# Substitutions in a minibinder against a Sphingomonadaceae cupin

The target is a cupin from Sphingomonadaceae.

Target sequence: MTMTISHSAQAQDRRSTMEVTRKADQKTTDGSPEYFTGKVTISGQFQRPSPSRVGGATVHFEPGARTAWHTHPLGQTLIVTEGVGWTQVEGGPTIEFQAGDVLWCPPDRKHWHGATPTQAMTHIAIQESLNGSPVKWMEQVTDAQYRAGPGTDSGKP

Starting minibinder sequence: MRRSLAETPAAARFFRRMKRRGERALRRAERRLEREGDAEKVERFRYYFRIFREADNESDLYYAMLKGSFVSGDERVSELASIMATRQI

In silico complex, binder last:
Amino acid sequence: MTMTISHSAQAQDRRSTMEVTRKADQKTTDGSPEYFTGKVTISGQFQRPSPSRVGGATVHFEPGARTAWHTHPLGQTLIVTEGVGWTQVEGGPTIEFQAGDVLWCPPDRKHWHGATPTQAMTHIAIQESLNGSPVKWMEQVTDAQYRAGPGTDSGKP
Amino acid sequence: MRRSLAETPAAARFFRRMKRRGERALRRAERRLEREGDAEKVERFRYYFRIFREADNESDLYYAMLKGSFVSGDERVSELASIMATRQI
Repeated sequence: MTMTISHSAQAQDRRSTMEVTRKADQKTTDGSPEYFTGKVTISGQFQRPSPSRVGGATVHFEPGARTAWHTHPLGQTLIVTEGVGWTQVEGGPTIEFQAGDVLWCPPDRKHWHGATPTQAMTHIAIQESLNGSPVKWMEQVTDAQYRAGPGTDSGKP
Repeated sequence: MRRSLAETPAAARFFRRMKRRGERALRRAERRLEREGDAEKVERFRYYFRIFREADNESDLYYAMLKGSFVSGDERVSELASIMATRQI
């Protein structure tokens, strides 16, 4: 038989065998300045195939770095793994969070998140796509909005 | 909530562009992997390339491109995966 099907390798992948994406095979990328302010590094990207629509990544923010304002049509979970960060829903207060915290931003809530001005932060982001998109990116968070910080109602329009 | 957020013309154009550019990049990466001679890696790559060719939605396309970039280490595949990722994060 001159044609060989690697049945065991393909069958394992298709039969729910544990799929491992090795760290050595992964690439770290910079966050786009279109969607982030400051230094942001993205790693550990994942996306599930249909019928799932969940995806995510590990996102590292240097001090001062943050997302633009954005929404997620099916919400977003953040699992904070290192450091201290800030988040704000439009019209509400800036809230500080830290490693070990789990954040849930409900669907279509305009928000941002990032590191503090003095401490880096790392989180895993998990969201689901709706109609081909998990996110709607909006305007950048200004320095004034950002530096207002926790304990103020600075996000109030 | 608008549950009828169907594919827009812009999303359709993006999908077609990524399908076309991705096909070329993945085929180039496949040929490079074949020349390197690691048969197990080539077979893993072809699995994801097949998923890419069969994908009819952006999420599956992104999944296949992302996995293809991890297996191959190809810079062009990685760049296209990153373009798709920024829409997904």

All structures and binding outcomes described here are computational predictions rather than measurements.

## 1. Q88R

Binder Gln88, in helix 4, rests against target Pro134 and hydrogen-bonds through its backbone to target Gln127. With Q88R, predicted affinity increases, and the mutant becomes the current lead. Arginine preserves these contacts and adds hydrogen bonds to the target's Ser129 and Gly132 backbone, while binder Ser82 and Thr86 also gain hydrogen bonds. Its longer reach and guanidinium donors probably suit the acceptors on this target loop.

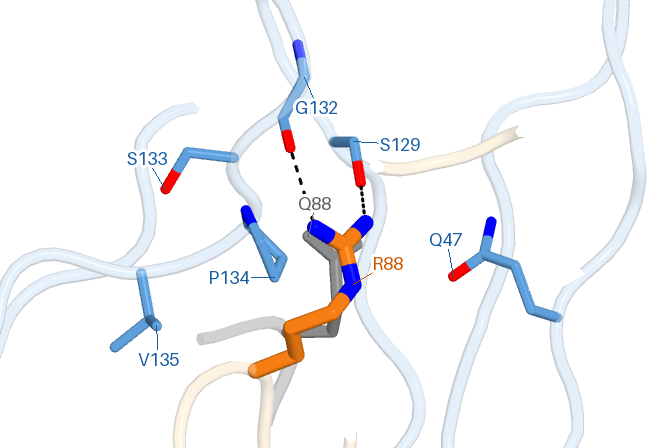
Q88R near target Ser129, Gly132 and Pro134, with the old side chain gray, the new one orange and target residues blue. In every panel, a dashed line is a polar contact in that particular model; the text counts only contacts that most of the models share.

## 2. S59T

In helix 3, binder Ser59 hydrogen-bonds to the target's Ser129 and Gly132 backbone. S59T underperforms the current lead in silico. Threonine keeps those bonds and adds packing, so its own contacts do not explain the result. Its β-branch may fit the helix poorly or shift the binder, whose Phe70 and Ile89 lose some packing.

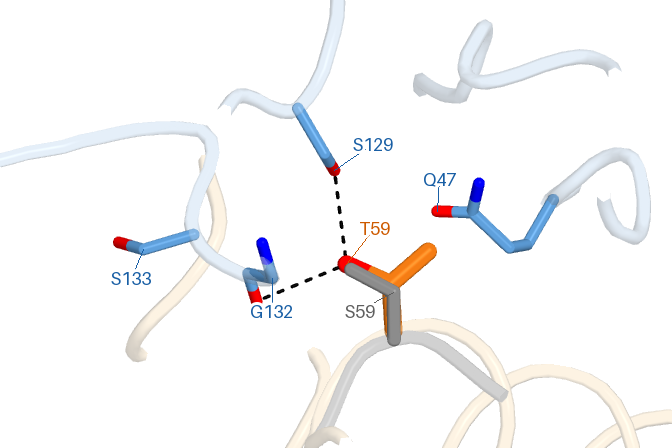
S59T beside target Gln47, Ser129 and Gly132.

## 3. S59D

S59D puts a carboxylate in place of the same serine, the partner of target Ser129 and Gly132. Predicted affinity is essentially unchanged, and the current lead stays. Aspartate bonds to Ser129 but not Gly132, and a new hydrogen bond from binder Arg88 to target Gln47 may compensate.

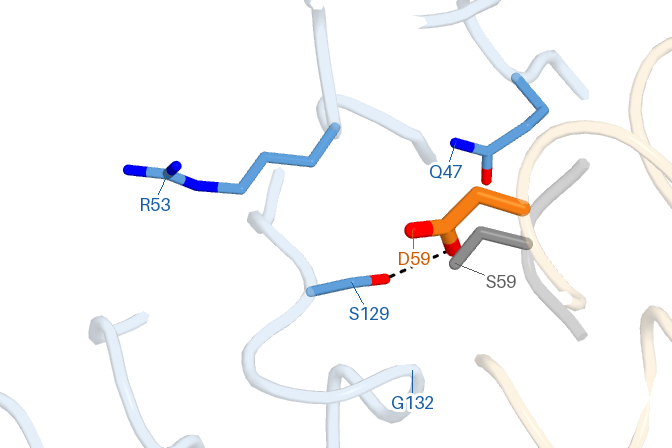
S59D with target Gln47, Arg53, Ser129 and Gly132.

## 4. F70Q/R88Q

This mutant replaces binder Phe70, which lies against target Thr21, Asp25 and Gln26 from helix 3, and reverts Arg88, which bonds to target Ser129 and Gly132. The result is a predicted loss. Gln70 touches only Thr21, and Gln88 lacks the arginine's side-chain hydrogen bonds. The reversion undoes an earlier gain and could suffice as an explanation, leaving the cost of removing the ring uncertain.

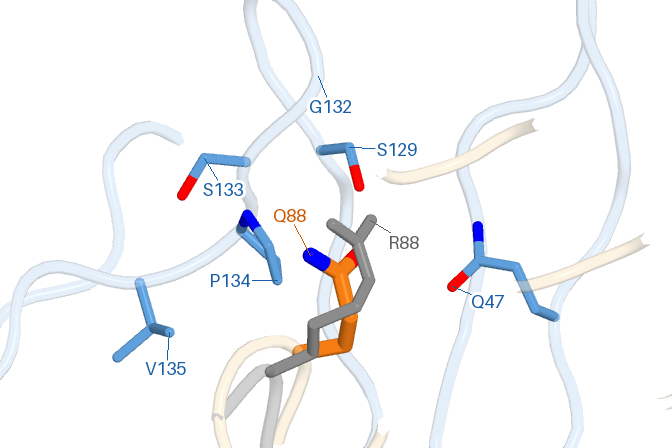
R88Q near target Ser129, Gly132 and Pro134.

## 5. R44Y/Y63H/K67H

Binder Arg44, in helix 2, has no stable target contact. In helix 3, Tyr63 lies along target Gln47, Arg48 and Pro49, and Lys67 forms a salt bridge with target Glu19 and a hydrogen bond with target Thr21. With all three replaced, predicted affinity is far lower. The binder can no longer be placed reliably, so new contacts cannot be assigned. The shorter histidines may fail to anchor helix 3, although no single substitution can be blamed.

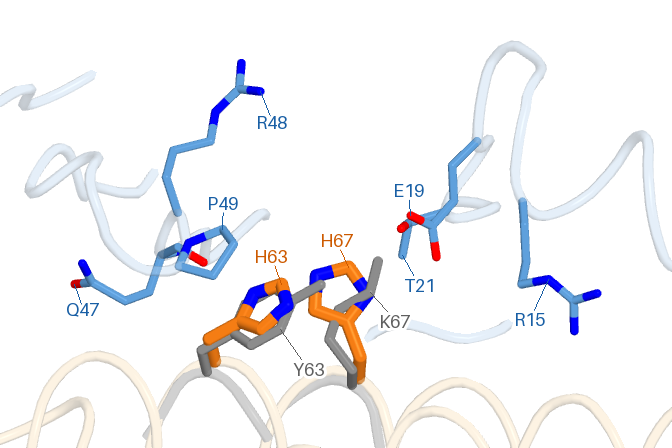
Y63H and K67H with target Glu19, Thr21, Gln47, Arg48 and Pro49.

## 6. R44E/Y63N

Here the binder's non-contacting Arg44 becomes glutamate, and Tyr63, which covers target Gln47 to Pro49, becomes asparagine. Predicted affinity decreases. Asn63 misses target Arg48, Glu44 only grazes target Arg15, and binder Lys67 loses its bond to target Thr21. A small amide probably covers this loop less well than an aromatic ring, though the charge reversal could contribute.

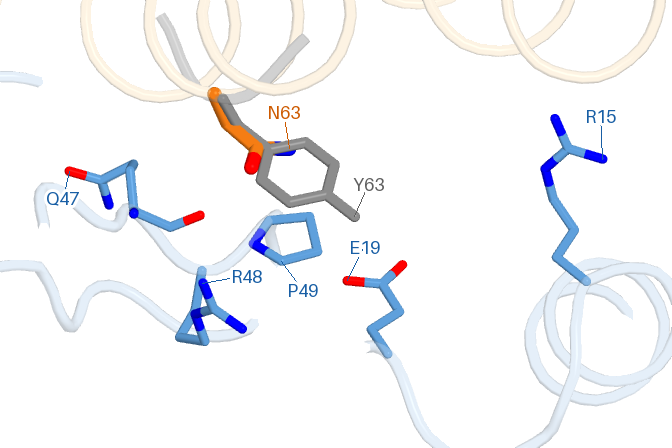
Y63N beside target Gln47, Arg48 and Pro49.

## 7. E40L/T86I/R87E

In helix 4, binder Thr86 contacts target Ser32 and Tyr35 and hydrogen-bonds to the Ser32 backbone. Its neighbour Arg87 leans on Tyr35 and bonds through its own backbone to target Trp137, whereas Glu40, in helix 2, has no lasting partner. The triple substitution is predicted to be harmful. Ile86 retains only Tyr35, which Glu87 scarcely reaches, and the Trp137 bond disappears. Removing the hydroxyl at 86 or the long side chain at 87 plausibly loosens this end of the helix.

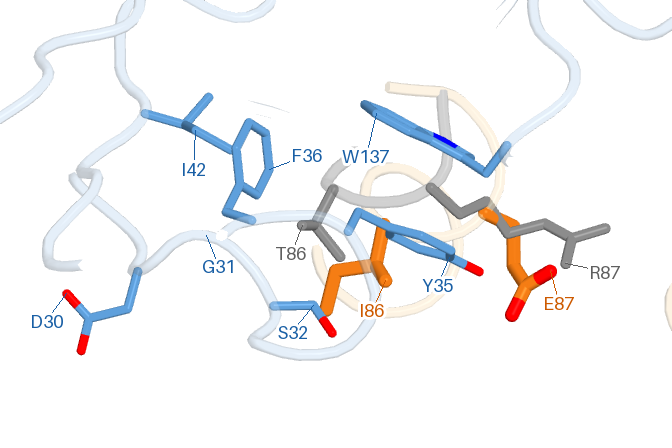
T86I and R87E near target Ser32, Tyr35 and Trp137.

## 8. D60T

Binder Asp60, in helix 3, hydrogen-bonds to the side chain and backbone of target Ser50. D60T alone lowers predicted affinity. Threonine makes no persistent target contact, which suggests that a carboxylate is better placed to accept bonds from the serine's hydroxyl and backbone amide.

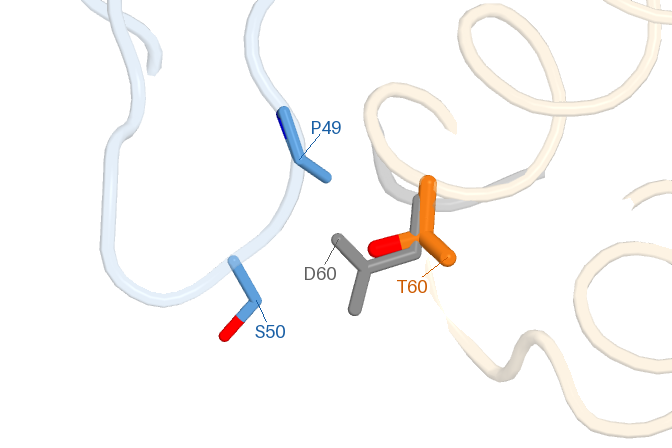
D60T next to target Pro49 and Ser50.

## 9. S59E

Binder Ser59, bonded to target Ser129 and Gly132, now becomes glutamate. The mutant matches the current lead in silico and is not retained. Glu59 keeps the Ser129 bond and lies against target Gln47, but gives up Gly132. Binder Tyr63 gains a hydrogen bond to target Glu19 while Ser82 and Thr86 lose theirs, so the changes may cancel.

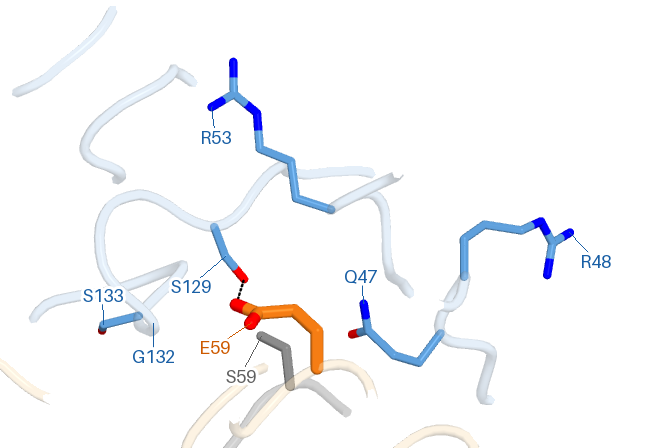
S59E among target Gln47, Arg53, Ser129 and Gly132.

## 10. S4N/S59D/K67Q

Binder Ser4 is a loop residue without a regular partner, Ser59 bonds to target Ser129 and Gly132, and Lys67 engages target Glu19 and Thr21. The mutant outperforms the current lead in silico, and all three substitutions are carried forward. Asn4 stays free, Asp59 keeps the Ser129 bond, and Gln67 keeps the Thr21 bond without the salt bridge. Binder Tyr63 now bonds to target Glu19, and Arg88 to target Gln47. Each of these new bonds also appears in a neutral mutant, so the contacts do not clearly explain the gain. Since S59D alone is neutral, the other substitutions or the combination are probably responsible.

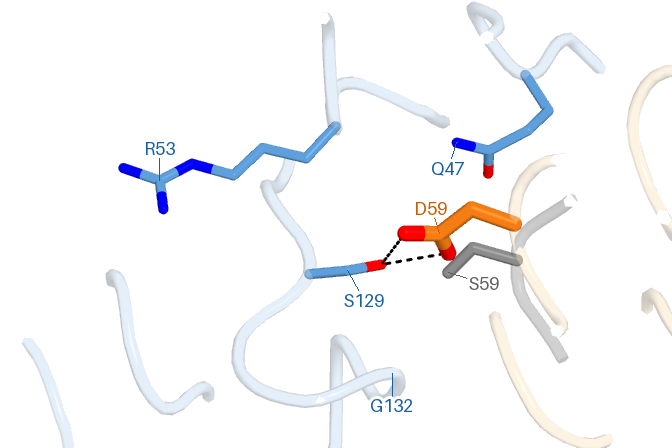
S59D shown with target Gln47, Arg53 and Ser129.

## 11. S82G/I89L

Binder Ser82, in helix 4, only brushes target Thr29, while the terminal Ile89 sits against target Ile42, Gly56 and Ala57. S82G/I89L brings a predicted gain and becomes the current lead. Leu89 contacts target Ile42 and Val59 and bonds through its backbone to target Gln76. Gly82 remains marginal, and binder Thr86 regains its bond to target Ser32. Leucine's shape may fit these hydrophobic strand residues better, although its effect is not separated from that of glycine.

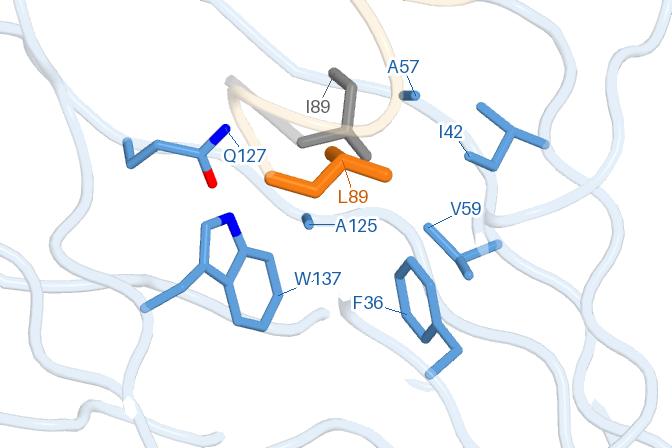
I89L among target Ile42, Ala57 and Val59.

## 12. E7Q/V42L

Neither binder Glu7, in the N-terminal loop, nor binder Val42, in helix 2, contacts the target consistently. The pair of substitutions is predicted to be harmless but offers no gain and is set aside. Gln7 just reaches target Asn131 and Leu42 has no partner, so both are probably too peripheral to matter.

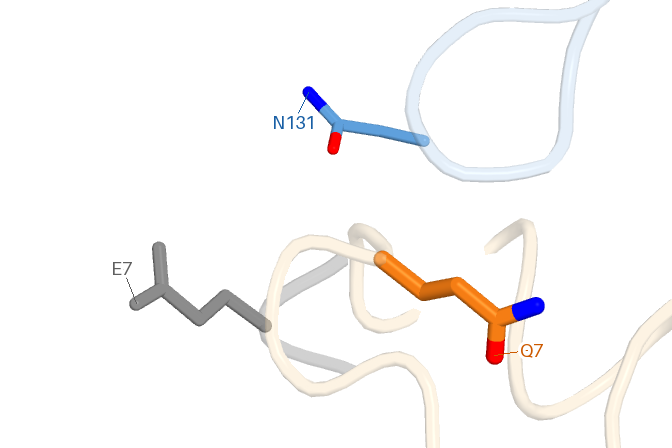
E7Q near target Asn131, with the old binder superimposed on the new pose.

## 13. R2L/E43L/L89K

Binder Arg2, in a loop, and Glu43, in helix 2, lack stable contacts, whereas Leu89 lies against target Ile42 and Val59. Replacing all three causes a large predicted loss. No dependable binding arrangement emerges. Placing a charged lysine at a hydrophobic site is the likeliest cause, though the two new leucines may also play a part.

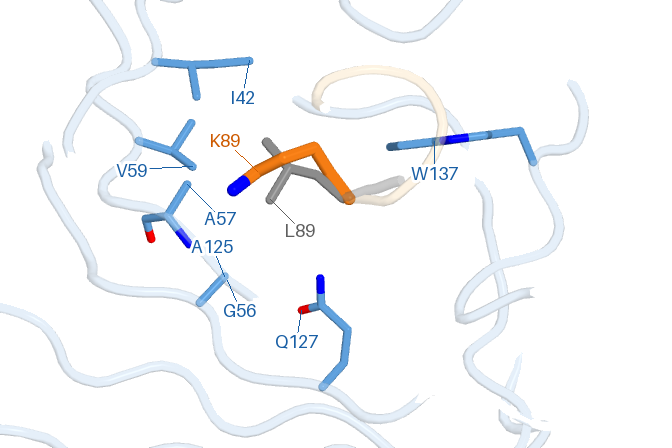
L89K with target Ile42, Ala57, Val59 and Ala125.

## 14. E7Q

This mutant changes only binder Glu7, which has no settled target partner. Predicted affinity stays about level, and the current lead is kept. Gln7 is equally unengaged, suggesting that the charge here matters little.

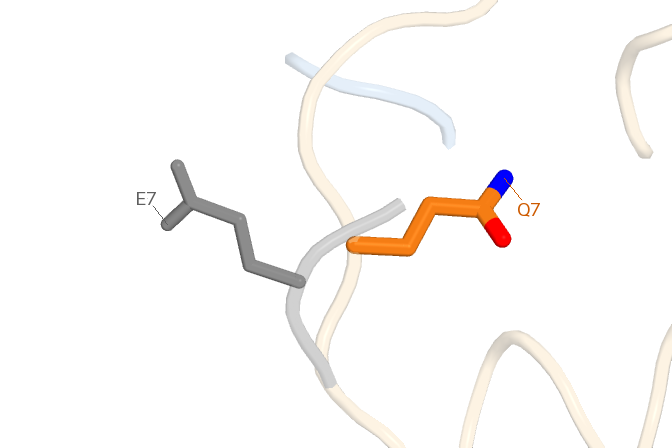
E7Q with the old binder overlaid on the new pose and no target residue near enough to draw.

## 15. M65L/S78V/T86S

Binder Met65, in helix 3, makes no sustained target contact. In helix 4, Ser78 lightly touches target Lys27, and Thr86 engages target Ser32 and Tyr35. Predicted affinity is higher for the triple mutant, which becomes the current lead. Val78 now packs against Lys27, Ser86 preserves the threonine's contacts, including the hydrogen bond, and Leu65 remains off the interface. Valine may favor the aliphatic part of the lysine, but the gain cannot be assigned to one substitution.

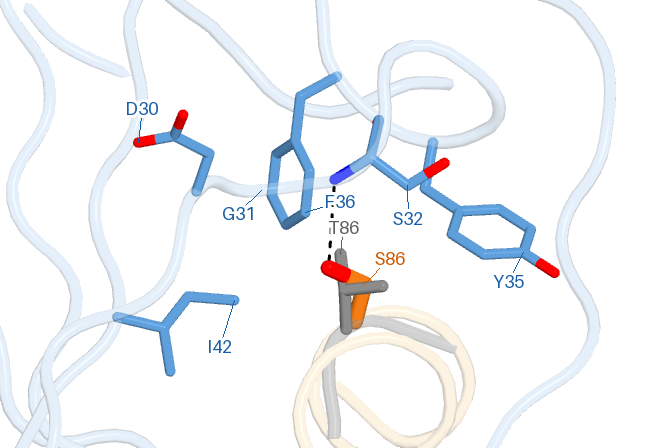
T86S beside target Ser32 and Tyr35.

## 16. E7Q/F49Y

In the current lead, binder Glu7 rests against target Asn131, while Phe49, in helix 2, has no steady partner. E7Q/F49Y is neutral in silico and is not adopted. Neither new residue holds a target contact, which implies that touching Asn131 contributes little.

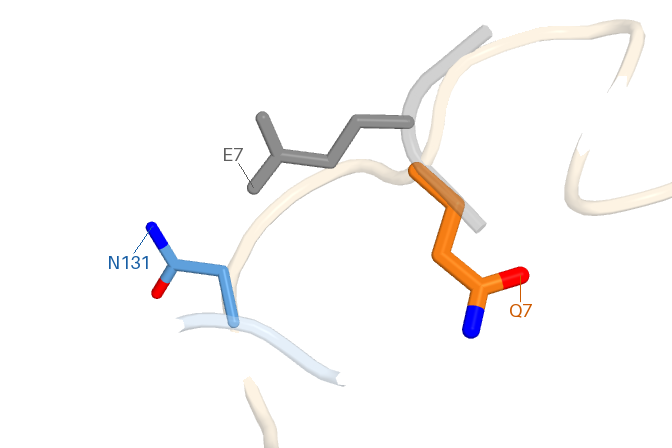
E7Q and target Asn131.

## 17. Y47Q/E58T/R88I

Binder Tyr47, in helix 2, lies against target Arg14, and Glu58, in helix 3, skims target Gly132. Binder Arg88 engages target Gln127, Ser129, Gly132 and Pro134. With these three substitutions, predicted affinity decreases sharply. Gln47 of the binder trades packing for a hydrogen bond to Arg14, Thr58 stays marginal, and Ile88 retains only the backbone bond to Gln127. Losing the arginine probably matters, given the first mutant, but the missing ring and a close approach of binder Arg44 to the like-charged target Arg14 may add to the cost.

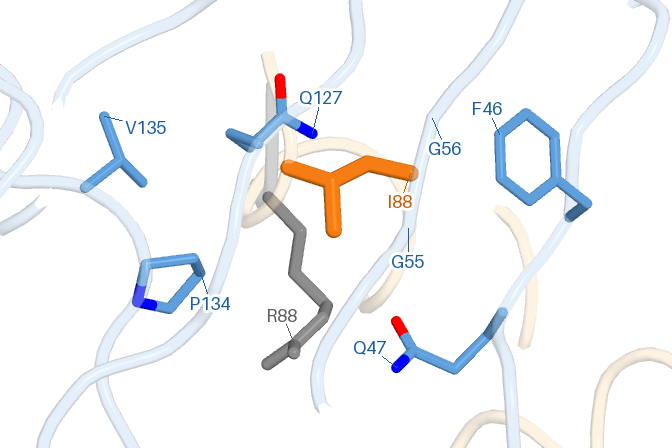
R88I near target Gln47, Gln127 and Pro134.

## 18. L5R/E7Q/E79R

Of the binder's loop residues Leu5 and Glu7 and its helix 4 residue Glu79, only Glu7 contacts the target, at Asn131. The mutant performs on a par with the current lead in silico and is not kept. None of the new side chains engages the target steadily. Binder Arg44 comes up against target Arg14, and any repulsion may be offset by their packing or by a restored bond from binder Arg88 to target Gln47.

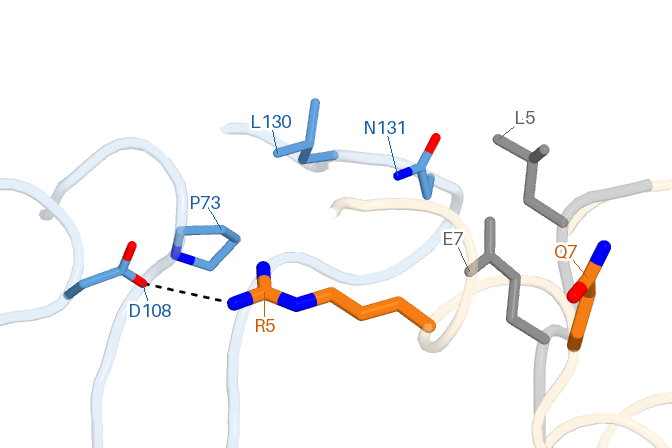
L5R and E7Q with target Pro73, Asp108, Leu130 and Asn131, the old binder being superimposed on the new pose.

## The final design and what the predictions favor

The best design is mutant 15, which carries S4N/S59D/M65L/K67Q/S78V/S82G/T86S/Q88R/I89L relative to the start. Its predicted affinity is far higher than that of the starting minibinder, and its interface is modelled with confidence.

Final sequence: MRRNLAETPAAARFFRRMKRRGERALRRAERRLEREGDAEKVERFRYYFRIFREADNEDDLYYALLQGSFVSGDERVVELAGIMASRRL

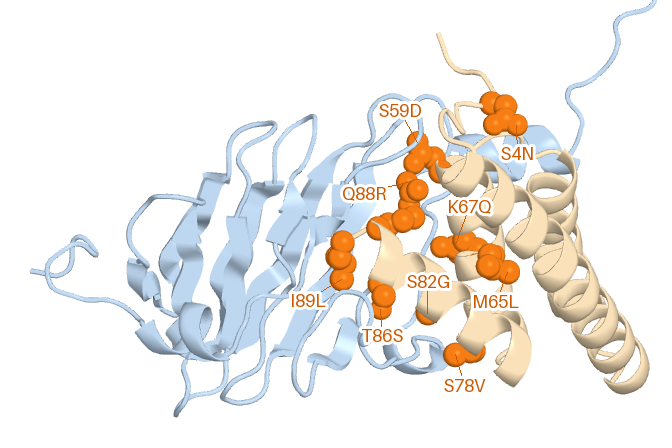
The final complex, with the target pale blue, the binder pale orange and side chains that differ from the start as orange spheres.

The predictions favor a binder that holds this cupin mainly through helix 3 and the C-terminal end of helix 4. The clearest preference is for arginine at binder position 88, reaching target Ser129 and Gly132, since Q88R is the only substitution to give a predicted gain alone. Evidence from combined substitutions supports leucine at 89 against target Ile42 and Val59, a small hydroxyl-bearing residue at 86 for target Ser32, arginine at 87 against target Tyr35, and possibly valine at 78 against target Lys27.

On helix 3, the predictions favor aspartate at 60 for target Ser50 and, less directly, tyrosine at 63 against target Glu19, Gln47 and Pro49. Binder Tyr47 and Phe70 supply aromatic packing whose value is not isolated, and binder Tyr48, Tyr62 and Leu66 make contacts that remain untested. Binder position 59 accepts serine, aspartate or glutamate, and the salt bridge from position 67 appears dispensable.

The predictions disfavor threonine at binder position 59 or 60 and the removal of Arg88. They also disfavor combinations that replace Tyr63 with a smaller polar residue, pair isoleucine at 86 with glutamate at 87, or bring lysine to the hydrophobic site occupied by Leu89.